Designing a nanobody against a Desulfurobacteriaceae nucleotidyltransferase domain

A phenylalanine on a loop, next to helices bearing both charged and hydrophobic side chains, is the most distinctive residue of this site. It belongs to the target, a polymerase beta nucleotidyltransferase domain-containing protein from Desulfurobacteriaceae. All structures and binding changes here are a computational model's predictions, not observations.

Target sequence: MPLDLSIDREKEERFLEELRRIVLDLLNGKDCKVFLFGSRARGDYRRSSDADIAVEGLSEEEFKRFKRSLDELVEESFIPFTVDVVDLSRASDSLKEVVLKEGIEWK

Starting nanobody: QVQLQESGGGLVQAGGSLRLSCAASGRTVTILEAAWFRQTPGKEREFVAAIFHSIGFTLYADSVKGRLTISRGNAKNTVSLQMNVLKPDDTAVYYCAALLLSGGRFGLYWGQGTQVTVSS

Numbering is sequential along each chain, and all mutations are in the binder. At the start, that phenylalanine, target F78, is surrounded by binder E33 and A35 (CDR1), F37 (framework), F52 (CDR2) and L108 (CDR3). Each design is made from, and compared with, the best so far, called the incumbent.

1. What does F57T+F106N do to the interaction with the target? It is predicted to loosen it greatly. Binder F57 in CDR2 lies against target K11, R14 and F15, while binder F106 in CDR3 covers target E72 and L73. The variant cannot be placed reliably, perhaps because small polar side chains leave both helical patches uncovered.

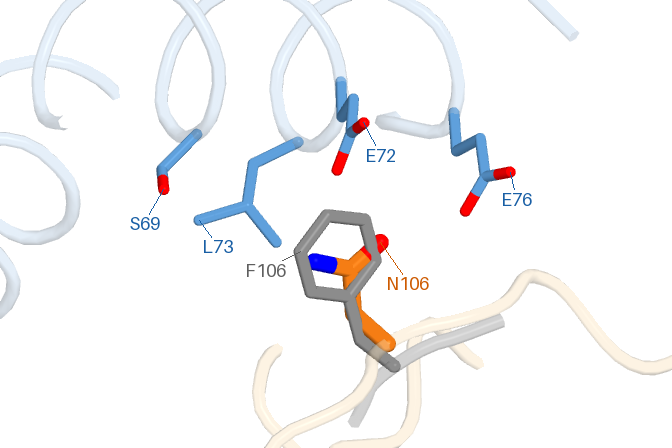
F106N, with the old side chain in gray, the new one in orange and target S69, E72, L73 and E76 in blue. Only one of the repeated predictions is pictured each time, with dashes for its possible hydrogen bonds; only those that persist from model to model count as bonds in the text.

2. Is F52Y+L99I likely to harm binding? Yes, the predicted harm is large. Binder F52 sits among target F15, E18 and F78, and binder L99 in CDR3 meets target E76 and S77. No dependable complex emerges. Burying a hydroxyl could be costly, as could moving a branch closer to the backbone.

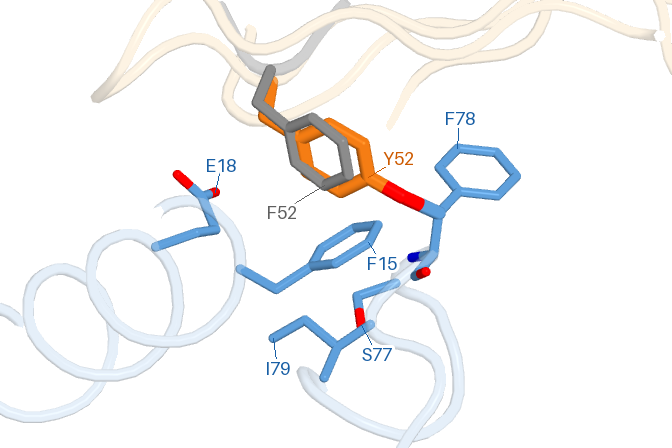
F52Y beside target F15, E18 and F78.

3. Does F57L+F106Y bind more tightly than the incumbent? No, modelled binding is far weaker. One mutation removes the ring beside target R14 and F15, and the other adds a hydroxyl to the ring on target L73. Both look conservative, yet the binder's position becomes too uncertain to tell which matters.

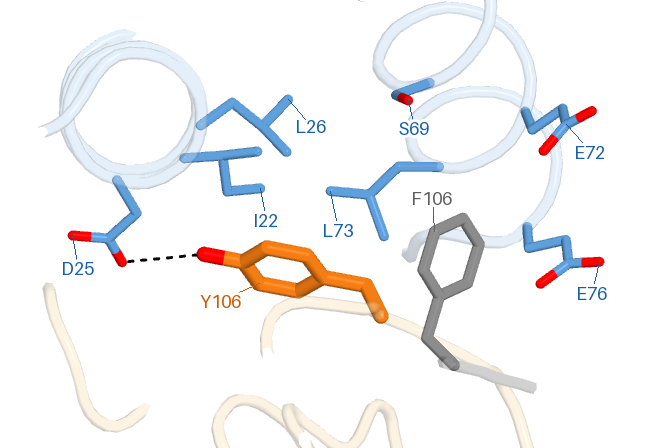
F106Y with target I22, L26, E72 and L73.

4. Is E33I+F57E an upgrade? No, it is a large predicted downgrade. Binder E33 lies near the like-charged target E18, but also hydrogen-bonds to target S77 and the F78 backbone. Isoleucine removes the charge along with any side-chain hydrogen bonding, while glutamate at 57 puts a charge where a ring meets target F15. Either could explain why no convincing complex forms.

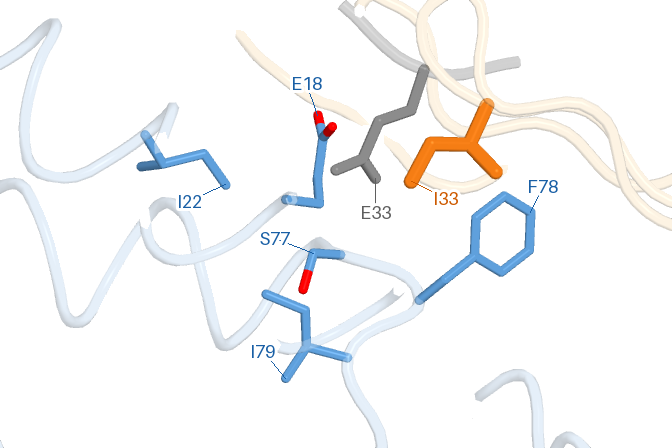
E33I near target E18, S77 and F78.

5. Does G56E+L99R retain less affinity than the incumbent? Yes, it is expected to retain far less. Binder G56 in CDR2 only grazes target R14, and binder L99 rests on target E76 and S77. Each new charge might seem to have an opposite partner nearby, but there is no trustworthy structure to support a salt bridge.

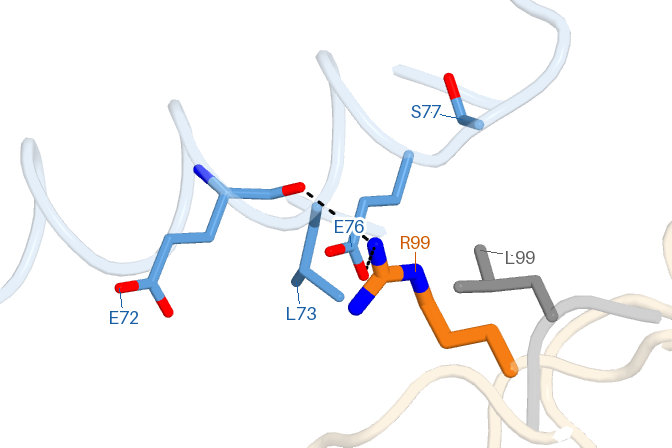
L99R alongside target E72, L73, E76 and S77.

6. What consequence does E33Q+G103D have for binding? Predicted binding becomes stronger, and this design becomes the incumbent. Binder Q33 gives up the hydrogen bond to target S77, keeps the one to the F78 backbone and adds one to E18. CDR2 trades some contacts for hydrogen bonds from binder H53 and S54 to target E18, and from binder H53 to target D25. Position 103 in CDR3 has no lasting contact before or after. Relief of charge repulsion is therefore the likelier cause, although neither mutation is tested alone.

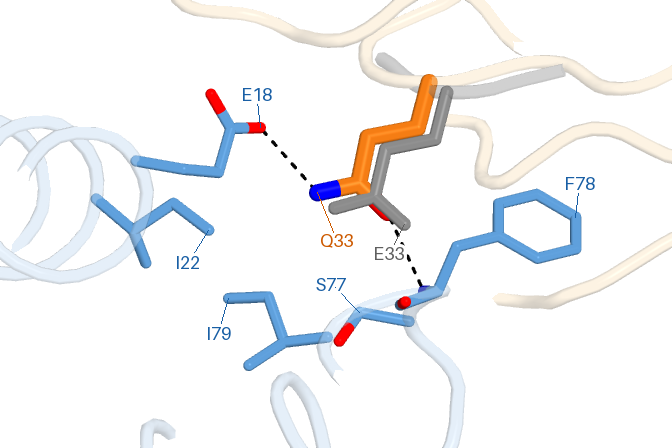
E33Q with target E18, S77 and F78.

7. What does S54N+L99F do to the interaction? It loosens the modelled interaction sharply. Binder S54 in CDR2 hydrogen-bonds to target E18, whereas the asparagine bonds through its backbone to target R21. Binder H53 also loses its bonds to target E18 and D25. Binder F99 reaches only the residues that leucine does, so the damage may lie in the disrupted CDR2 network.

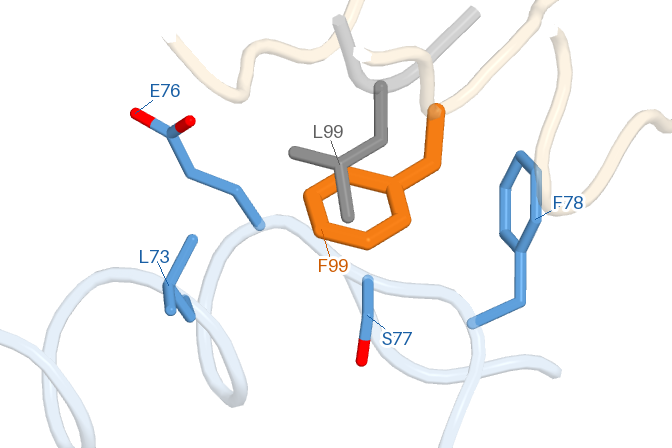
L99F against target L73, E76 and S77.

8. Is L59F+L108Y likely to be harmful? Yes, it is predicted to be very harmful. In CDR2, binder F59 adds target F78 to leucine's contacts with K11 and F15. Binder Y108 keeps target F78 but loses E76, and hydrogen bonds from binder H53 and S54 disappear. Extra bulk around the target loop may shift the binder.

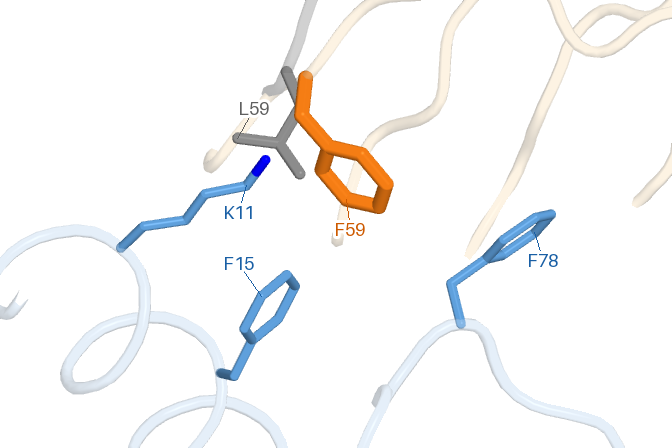
L59F among target K11, F15 and F78.

9. Does F52T+A97P bind more tightly than the incumbent? No, computed binding is much weaker, with no reliable placement. Threonine probably cannot span target F15, E18 and F78 as binder F52 does. Binder A97 hardly reaches target F78, but proline there could distort the base of CDR3.

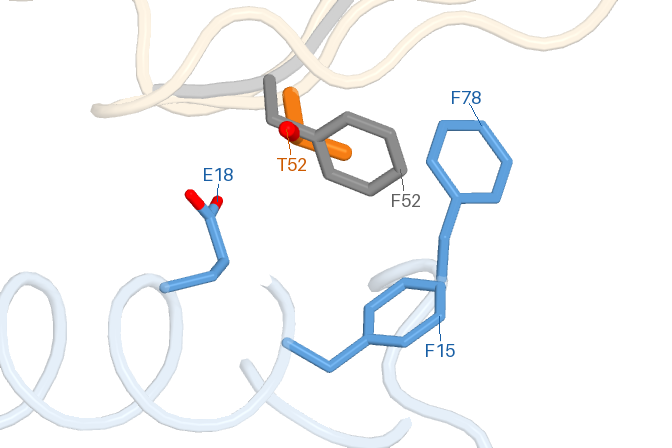
F52T facing target F15, E18 and F78.

10. Is F57L+F106S an upgrade? No, it is a predicted downgrade. Binder L57 keeps target R14 and F15 but loses E18. In the incumbent, binder F106 leans on target L26 and L73, while serine merely brushes L73. Both smaller side chains probably bury less surface, and CDR2 loses hydrogen bonds too.

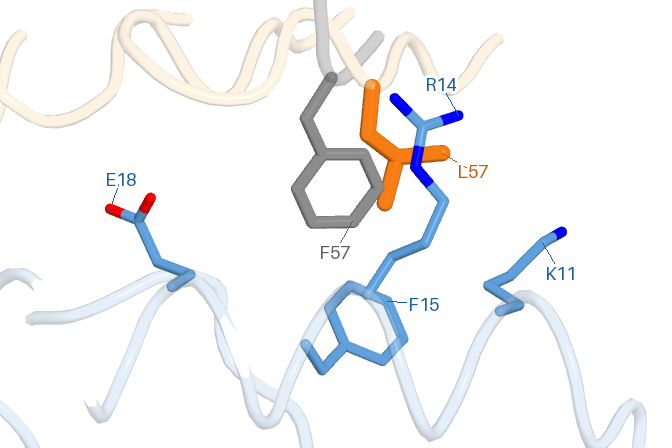
F57L beside target K11, R14, F15 and E18.

11. Does A35I+G56Q retain less affinity than the incumbent? Yes, far less in the prediction. Binder I35 still touches target F78, and binder Q56 keeps glycine's backbone hydrogen bond to target R14. Binder F37, however, loses target F78, suggesting that isoleucine crowds the pocket. These modest changes only partly explain so large a drop.

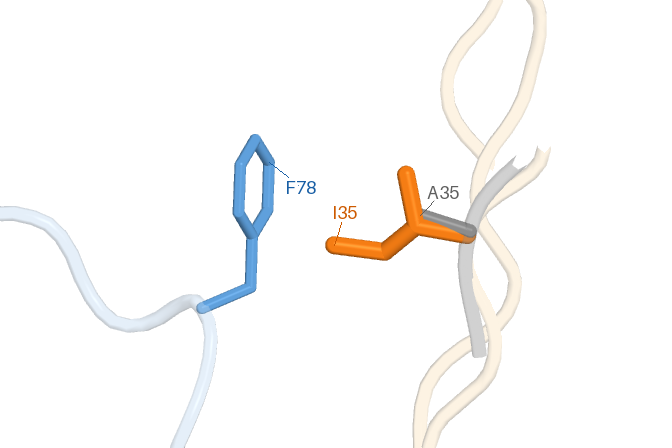
A35I next to target F78.

12. What consequence does A35Y+F57N have for binding? Modelled binding becomes much weaker. Binder Y35 touches target F78, but binder Q33 and F52 lose it, as though tyrosine displaces the ring from its pocket. Binder N57 hydrogen-bonds to the backbone of target R14 while giving up packing against F15 and E18.

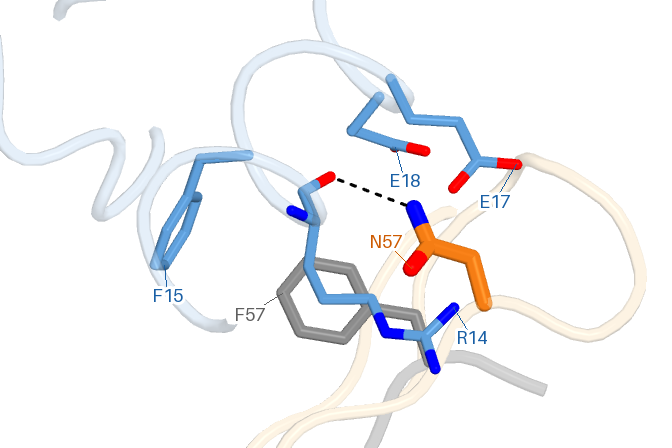
F57N with target R14, F15, E17 and E18.

13. What does A35Y+G56I do to the interaction? It is expected to loosen it severely. No credible complex is available to inspect. Tyrosine may again take the room that alanine leaves for target F78, and isoleucine may restrict the CDR2 backbone beside target R14.

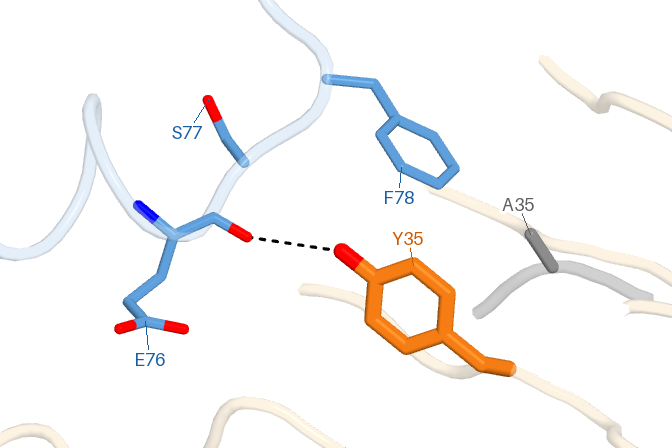
A35Y near target E76, S77 and F78.

14. Is Q33Y+A34V likely to harm binding? Yes, severe harm is predicted, and the binder's placement is uncertain. Tyrosine probably cannot reproduce the amide bridge from binder Q33 to target E18 and the F78 backbone. Binder A34 in CDR1 scarcely meets target F78, so any effect of valine may be indirect.

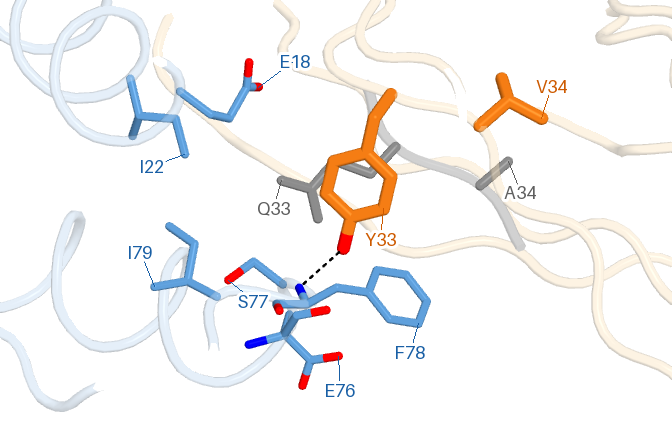
Q33Y+A34V with target E18, S77 and F78.

15. Does I55T+L108W bind more tightly than the incumbent? No, predicted binding is far weaker. In CDR2, binder I55 only skims target R14, whereas threonine hydrogen-bonds to target E18. Binder W108 keeps leucine's contacts with target E76 and F78 and bonds to the E76 backbone. But binder Q33 and H53 lose their bonds to target E18, and binder F37 loses target F78. The new bonds seem to displace more valuable contacts.

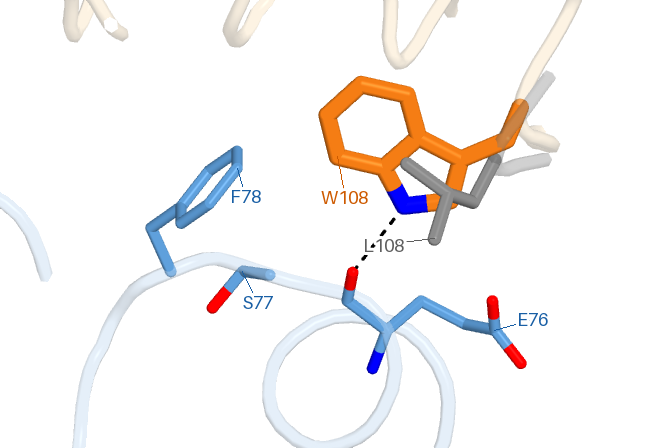
L108W beside target E76, S77 and F78.

16. Is H53P+F57W an upgrade? Yes, it is a predicted upgrade and becomes the incumbent. In CDR2, binder P53 loses histidine's hydrogen bonds to target E18 and D25 and makes no consistent contact. Binder W57 covers target K11, R14 and F15, where phenylalanine covers R14, F15 and E18. Binder Q33 gains packing against target E18 and S77, and binder I55 against target E17. The broader ring may bury more surface and proline may stiffen the loop, but their contributions cannot be separated.

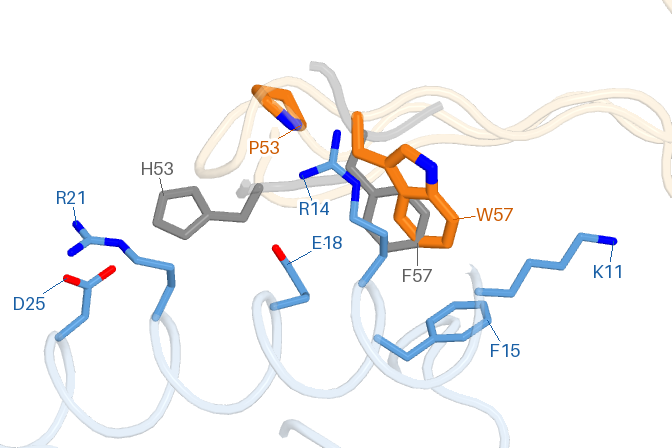
H53P+F57W with target K11, R14, F15, E18 and D25.

17. Does L32F+A34D retain less affinity than the incumbent? Yes, it is computed to retain less. In CDR1, binder L32 makes only glancing contact with target E18, while phenylalanine reaches target I22 and D25. Binder D34, like alanine, hardly meets target F78, and binder I55 loses target R21. A poorly accommodated charge at 34 might outweigh the added packing, though the contacts do not settle this.

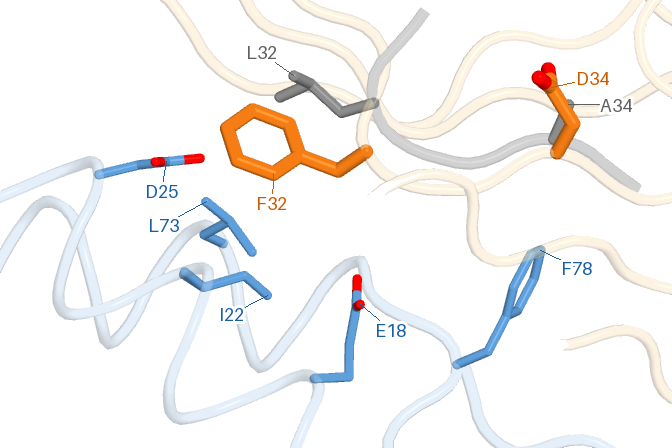
L32F+A34D near target E18, I22, D25 and F78.

The best design overall is design 16, which carries E33Q+H53P+F57W+G103D and is predicted to bind far better than the start, with a confidently modelled interface.

Final sequence: QVQLQESGGGLVQAGGSLRLSCAASGRTVTILQAAWFRQTPGKEREFVAAIFPSIGWTLYADSVKGRLTISRGNAKNTVSLQMNVLKPDDTAVYYCAALLLSDGRFGLYWGQGTQVTVSS

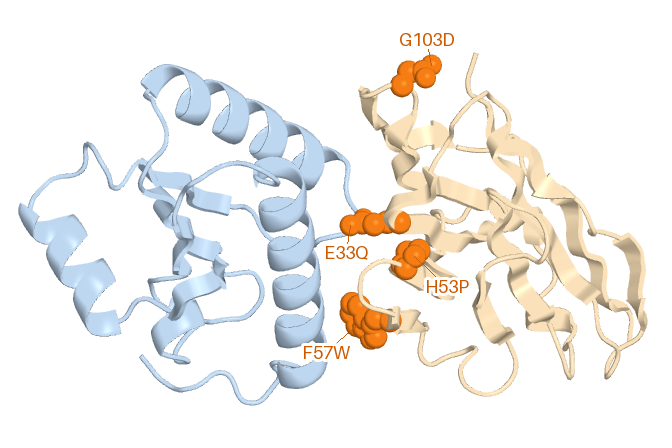
The whole final complex, with the target in pale blue, the binder in pale orange and the side chains of E33Q+H53P+F57W+G103D as orange spheres.

Because mutations come in pairs, the preferences at single positions are inferences. Around target F78, the predictions favor a pocket made of a small binder A35, aromatic F37 and F52, and aliphatic L108. They favor a neutral amide at binder 33 to link that loop's backbone to target E18, which also accepts a hydrogen bond from binder S54. On the helices, they favor a large aromatic at binder 57 over target K11, R14 and F15, and phenylalanine at binder 106 over target E72 and L73, supported by the binder's leucines at 59 and 99.

On the binder, the predictions argue against enlarging 35 or 108, replacing G56 or A34, shrinking the rings at 52, 57 and 106, or adding hydroxyls at 52 and 106. A new contact appears to help little when it disturbs the hold on target F78 and E18.